Residue swaps in a nanobody against SecB

The target is the preprotein translocase subunit SecB from Bacteroidales.

Target sequence: MKQAVFSLKNYSVVKVMLDLENIPPQCIFDLKIEPSGIYFQRERQYVLDLVFKASYKKENTDIEVINIKLKAVFSFGDMVQAGTIPPYFYANSIAIIFPYVRAFVSTITLQANVAPIMIPTLNVSLLEHELRRNTVLK

Starting nanobody, numbered sequentially: QWQLVESGGGLVQAGGSLRLSCTASGFTFSSNSMGWYRQTAGNEREWVAFIYPSGSTYYADSVKGRFTISRDNAKNTVYLQMNSLKPEDTAVYYCAAFFISIDFSPHWGQGTPVTVSS

Structure prediction before any mutation:
Amino acid sequence: MKQAVFSLKNYSVVKVMLDLENIPPQCIFDLKIEPSGIYFQRERQYVLDLVFKASYKKENTDIEVINIKLKAVFSFGDMVQAGTIPPYFYANSIAIIFPYVRAFVSTITLQANVAPIMIPTLNVSLLEHELRRNTVLK
Amino acid sequence: QWQLVESGGGLVQAGGSLRLSCTASGFTFSSNSMGWYRQTAGNEREWVAFIYPSGSTYYADSVKGRFTISRDNAKNTVYLQMNSLKPEDTAVYYCAAFFISIDFSPHWGQGTPVTVSS
């Protein structure tokens, strides 16, 4: 019988901002991914917030054109000691939810009739470190 | 059909060393995270070490500084070098492969027993 170490229980996109009104032609976007989380120890649940941002520079000012927040709930199985987070959870949880962020961004940009924003190769090491640093135990 | 086959277990005296190997077949090894777990009778399997496709590693506190996980993608093999072995390291050691999915579940090998005598 297969036992999961942790599982994605659900996710939702909880914030969407798309502002395309003044984008310059041939604009190059700076893309940012900001992960954070809360571990609810008693419930054995981890809530991961992943914020995706796209911006461009205009006269040394960042102009935000996309801001999306995805909230994902993970549960830990019995193989995980109560009150702990396995150190390999952080990168793997991001890898599990990232395709949903990528698909959502592609969908909304296509539906807005603009060139799809290409999300680059995921830098697992940087995002893992940031998520671990921004995790709060409750 | 994919398989994981562990080898290298045996009897060793405290303070000694062993090198475990786990060879994978039937899947793209280079894209999967791999791990080692161990189990004593009547207990849950305990995580020991984890290695990403990139080669980055993590260890349980009980084995840090003594055990080293490594991988050879060309040979579809993950290794566990166990140094400074203690009697409490006695267990059946299991190789695990992880596939990215909504359920993060280990896919187990058959296990290789390790006995550390005092």

All structures and binding effects described here come from computation rather than experiment.

1. F50I+Y58L is predicted to destabilize the complex sharply. In the starting nanobody's CDR2, F50 rests against target Y88, while Y58 contacts target P87 and hydrogen-bonds to target E128 and R132. The variant cannot be placed reliably on SecB. Both swaps remove a ring, and leucine's side chain cannot form hydrogen bonds, so either loss may matter. The starting sequence remains the working design.

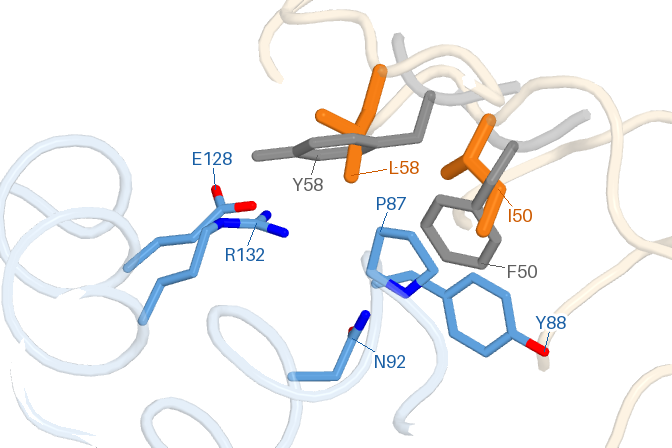
F50I+Y58L near target P87, Y88, E128 and R132, with old side chains gray, new ones orange and target residues blue. These views use one predicted model apiece and draw its polar contacts as dashes; the text counts only contacts that most of the models share.

2. I100L+F104Y is predicted to stabilize the complex. In CDR3, L100 keeps isoleucine's contact with target I96 and also reaches A95 on the same helix. Binder Y104 retains backbone hydrogen bonds to target V5 and F6 and packing against F6, Y88, N92 and I96, and adds a hydrogen bond to N92. Either gain could contribute, and both swaps enter the working design.

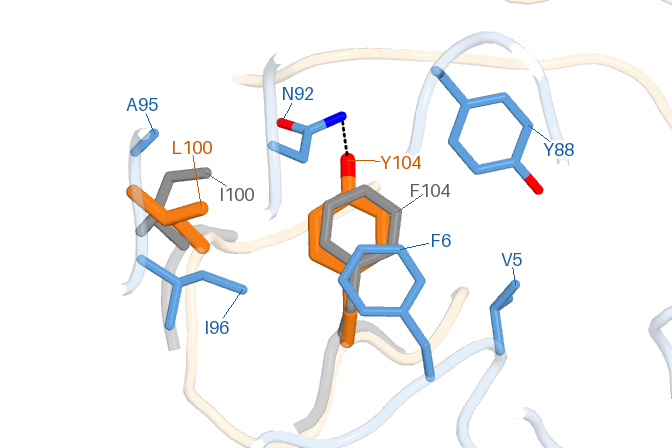
I100L+F104Y beside target F6, Y88, N92, A95 and I96.

3. L100I+Y104G is predicted to destabilize the complex severely, leaving no dependable binding mode. Isoleucine at binder position 100 is tolerated in the starting sequence, so glycine is the likelier cause: it removes the ring lying among target F6, Y88, N92 and I96.

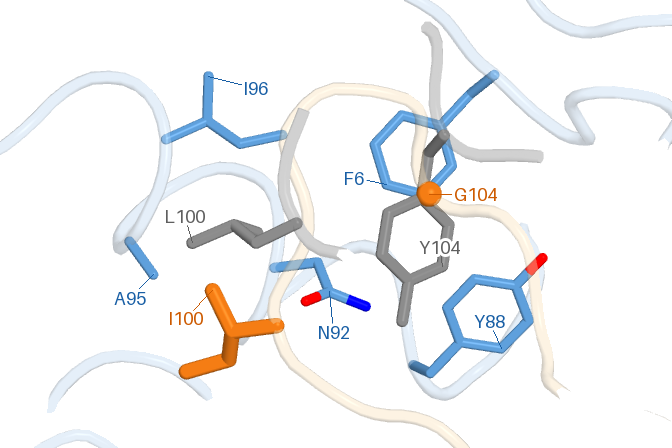
L100I+Y104G with target F6, Y88, N92, A95 and I96.

4. Y104P+S105G brings a large predicted destabilization, and the binder's placement becomes uncertain. Binder S105 only grazes target Q3, A4 and V5, whereas Y104 pairs with that strand through its backbone. Proline has neither an aromatic ring nor a backbone NH, so it probably disrupts both packing and pairing.

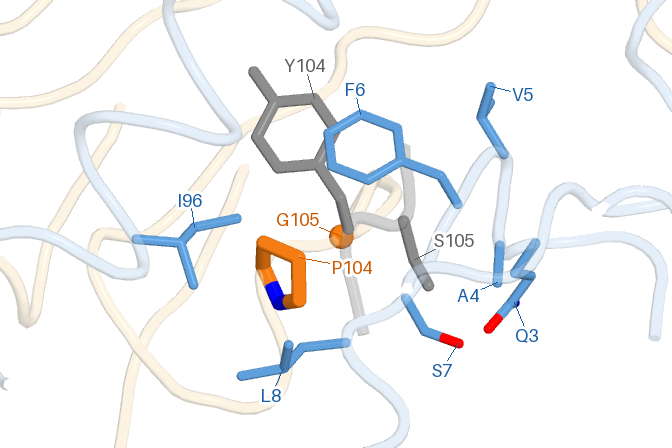
Y104P+S105G along target residues Q3 to L8.

5. I102V+Y104F leaves predicted stability about unchanged. Binder V102 preserves isoleucine's packing and backbone bond with target L8. Binder F104 keeps the strand pairing and most ring contacts, but loses the hydrogen bond to target N92 and packing against I96. The tyrosine hydroxyl thus seems dispensable, unless valine compensates. Neither swap is retained.

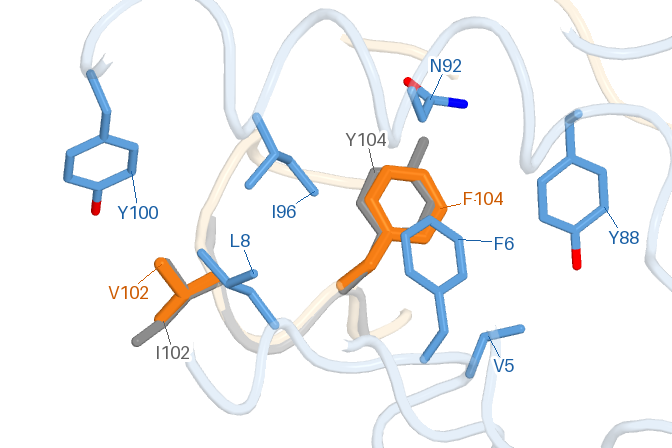
I102V+Y104F near target F6, L8, Y88 and N92.

6. Y104I+P106L is predicted to destabilize the complex greatly. In the working design, Y104 bridges target F6 and Y88, and P106 lies against target V5 and M79. No trustworthy arrangement emerges for the variant. Branched isoleucine may substitute poorly for a flat ring, although this design alone cannot separate the swaps.

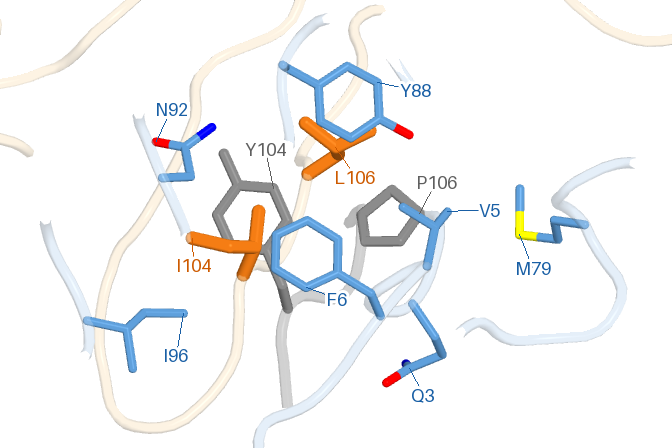
Y104I+P106L among target V5, F6, M79 and Y88.

7. S101G+P106L is predicted to stabilize the complex substantially, and both swaps join the working design. Binder G101, like serine, only brushes target I96. Binder L106 stays against target V5, gives up M79 and gains a backbone hydrogen bond with Q3, plausibly because leucine supplies the NH that proline lacks. Nearby, binder F98 now meets target V5 and Y88, and binder F99 meets target K2. The binder loses the packing of Y52 against target A91 and of Y58 against target E128, as well as I102's backbone bond to target L8. Neither swap is isolated, but leucine's acceptance here points to Y104I as the problem in design 6.

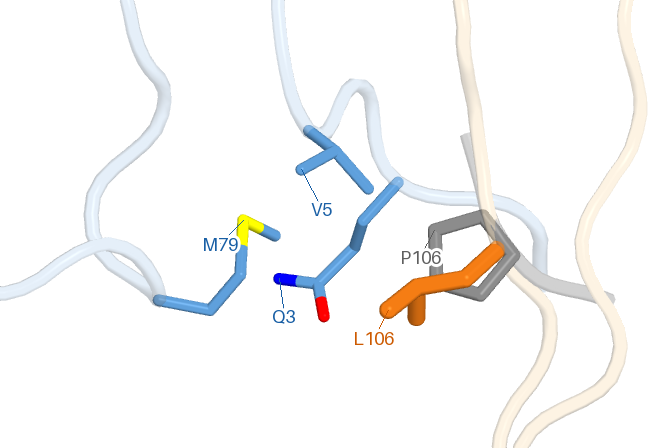
P106L beside target Q3, V5 and M79.

8. F99T+I102W is predicted to destabilize the complex markedly. Binder T99 hardly reaches target K2, where phenylalanine packs. Binder W102 replaces isoleucine's faint contacts with hydrogen bonds to target L8 and packing against target L8 and Y100. Among other shifts, binder L100 loses target A95, and binder H107 moves from target M1 to K2. The losses may outweigh the gains, but the contacts do not clearly explain the size of the effect.

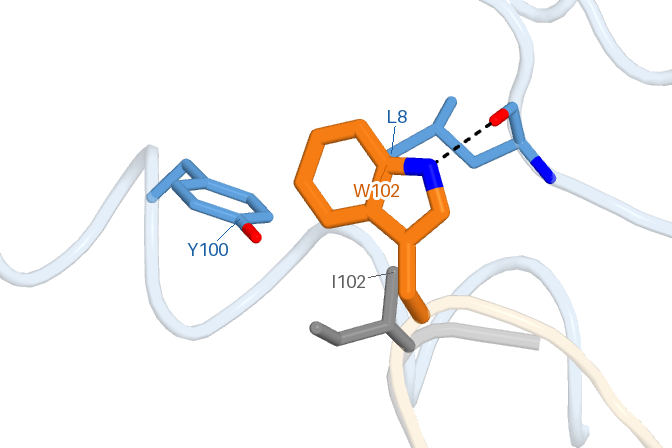
I102W with target L8 and Y100.

9. F98W+L106I strongly destabilizes the predicted complex, which no longer has a well-defined geometry. Binder F98 and L106 both lean on target V5 in the working design. A larger ring, or branching closer to the backbone, could crowd this shared site.

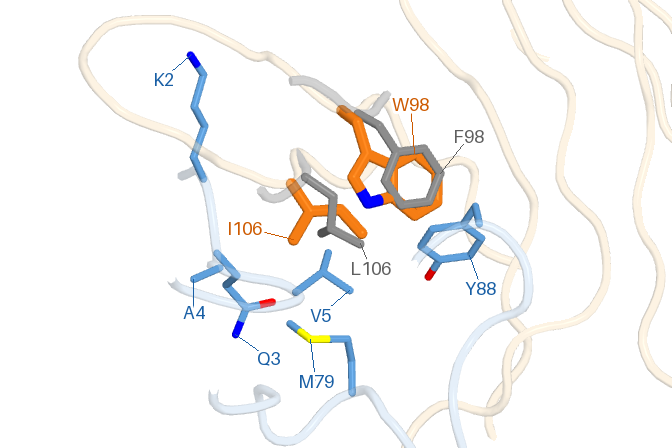
F98W+L106I overlaid on the earlier design's pose, near target Q3, V5 and Y88.

10. L106D+H107K is predicted to destabilize the complex heavily, with no reliable fit to SecB. Aspartate would put a charge against nonpolar target V5 in place of leucine. Lysine may also fail to reproduce histidine's packing and hydrogen bond with target M1.

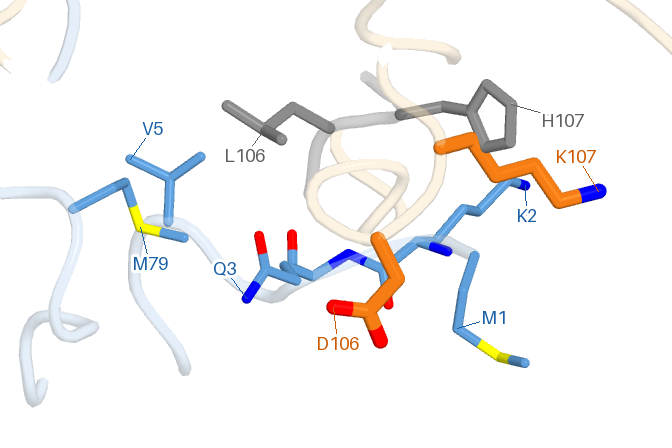
L106D+H107K overlaid on the earlier design's pose, near target M1, Q3 and V5.

11. For Y52D+G101L, the prediction is a major destabilization without a settled binding mode. Binder Y52 only skims target Y88, A91, N92 and E128, and binder G101 is marginal to target I96, so lost contacts explain little. An added charge near target E128 or reduced loop flexibility could be responsible.

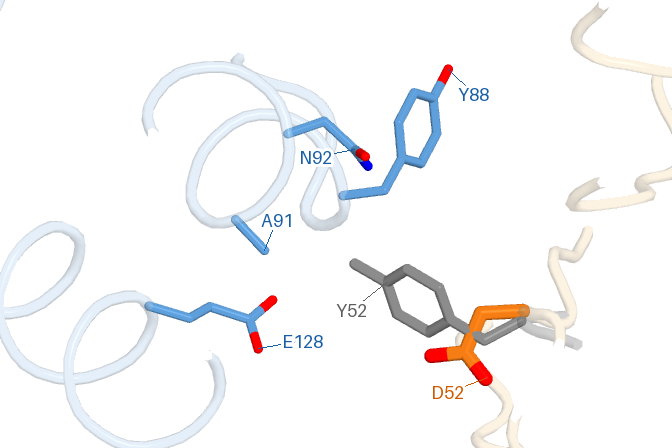
Y52D overlaid on the earlier design's pose, near target Y88, A91, N92 and E128.

12. G101Y+D103E is predicted to destabilize the complex sharply, and its new contacts cannot be assigned. Binder D103 fits against target A4 and S7 and hydrogen-bonds to S7. Glutamate keeps the charge but may be too long, while tyrosine may crowd a binder position that accepts small serine or glycine.

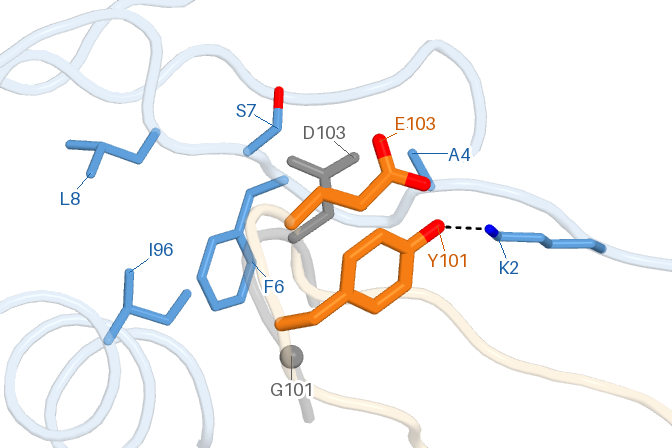
G101Y+D103E with target A4, S7, L8 and I96.

13. F50V+Y58L is predicted to destabilize the complex severely, yielding no credible bound structure. As in design 1, the binder loses the rings facing target Y88 and P87 and the side chain bonding to E128 and R132. The revised CDR3 apparently cannot compensate. Both designs include Y58L, so the separate importance of binder F50 is unresolved.

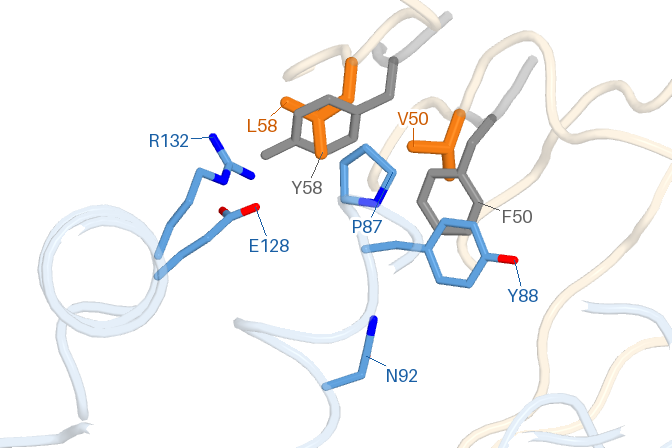
F50V+Y58L near target P87, Y88, E128 and R132.

14. D103V+S105H produces a large predicted destabilization. Binder V103 still touches target A4 and S7 but loses the hydrogen bond to S7. Binder H105 packs against target K2, which serine only approaches. Meanwhile, binder F99 loses target K2 and binder H107 loses target M1. These losses seem to outweigh the gains, which include binder I102's restored backbone bond to target L8.

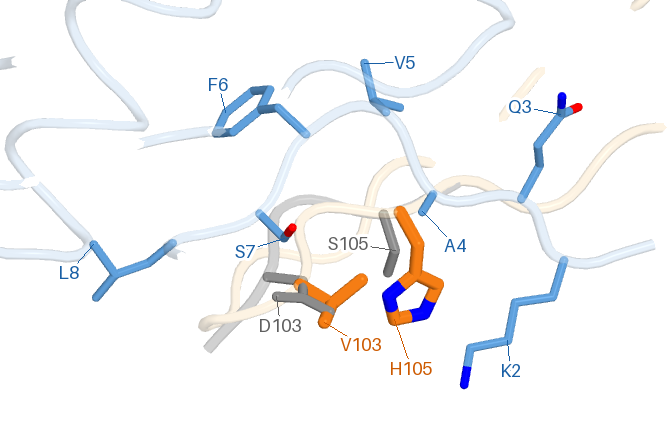
D103V+S105H along target residues K2 to L8.

15. L100I+Y104I is predicted to destabilize the complex greatly, leaving the binder's position unresolved. The swaps replace the leucine against target A95 and I96 and the ring against target V5, F6, Y88 and N92. Since the starting nanobody tolerates I100, ring loss is again the likelier cause.

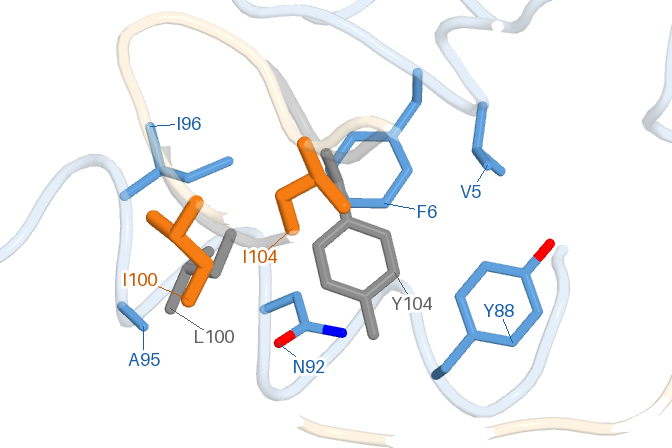
L100I+Y104I beside target F6, Y88, N92, A95 and I96.

16. F98L+L106I is predicted to destabilize the complex strongly, and no convincing pose results. Leucine may not span target V5 and Y88 as binder F98 does. However, L106I also appears in design 9 and could account for both outcomes by disturbing the fit at target Q3 and V5.

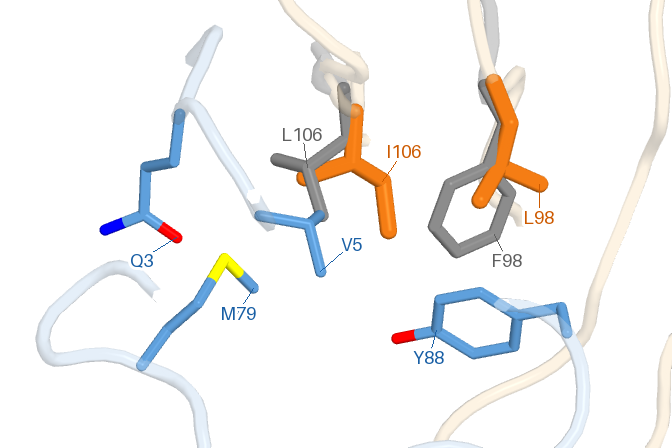
F98L+L106I near target Q3, V5, M79 and Y88.

Design 7 is the best overall, carrying I100L+S101G+F104Y+P106L. Its complex is predicted to be far more stable than the starting one, with moderate confidence in the modelled interface.

Final sequence: QWQLVESGGGLVQAGGSLRLSCTASGFTFSSNSMGWYRQTAGNEREWVAFIYPSGSTYYADSVKGRFTISRDNAKNTVYLQMNSLKPEDTAVYYCAAFFLGIDYSLHWGQGTPVTVSS

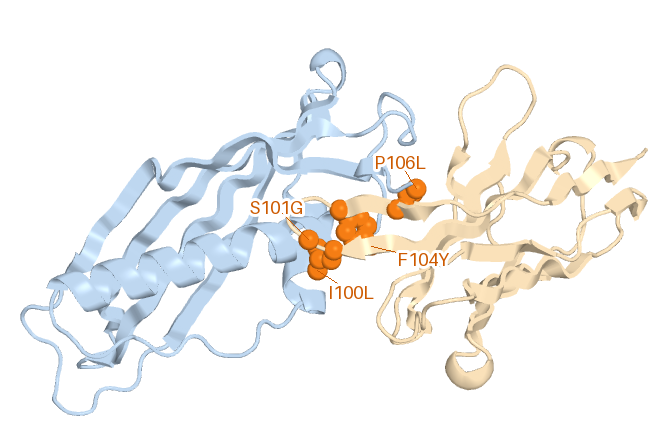
The final complex, with SecB pale blue, the nanobody pale orange and side chains that differ from the start as orange spheres.

The predictions favor a CDR3 that pairs with SecB's N-terminal strand, using the backbone of binder positions 104 and 106. They favor tyrosine or phenylalanine at 104, bridging target F6 and Y88, and leucine at 106 against target V5. The best combination also has binder L100 against the target helix, a small residue at 101, and D103 bonded to target S7. Binder F98, F99 and H107 cover target V5, K2 and M1, respectively. Outside CDR3, the aromatic binder residues Y37, W47, F50 and Y58 surround target P87 and Y88, with Y58 also bonding to target E128 and R132.

Because the swaps come in pairs, these individual preferences are inferences. The predictions argue against removing the binder's ring at 104, making 50 and 58 aliphatic together, adding bulk at 101, or placing isoleucine or aspartate at 106. They also disfavor gaining contact with target L8 at the expense of binder F99's and H107's contacts with target K2 and M1.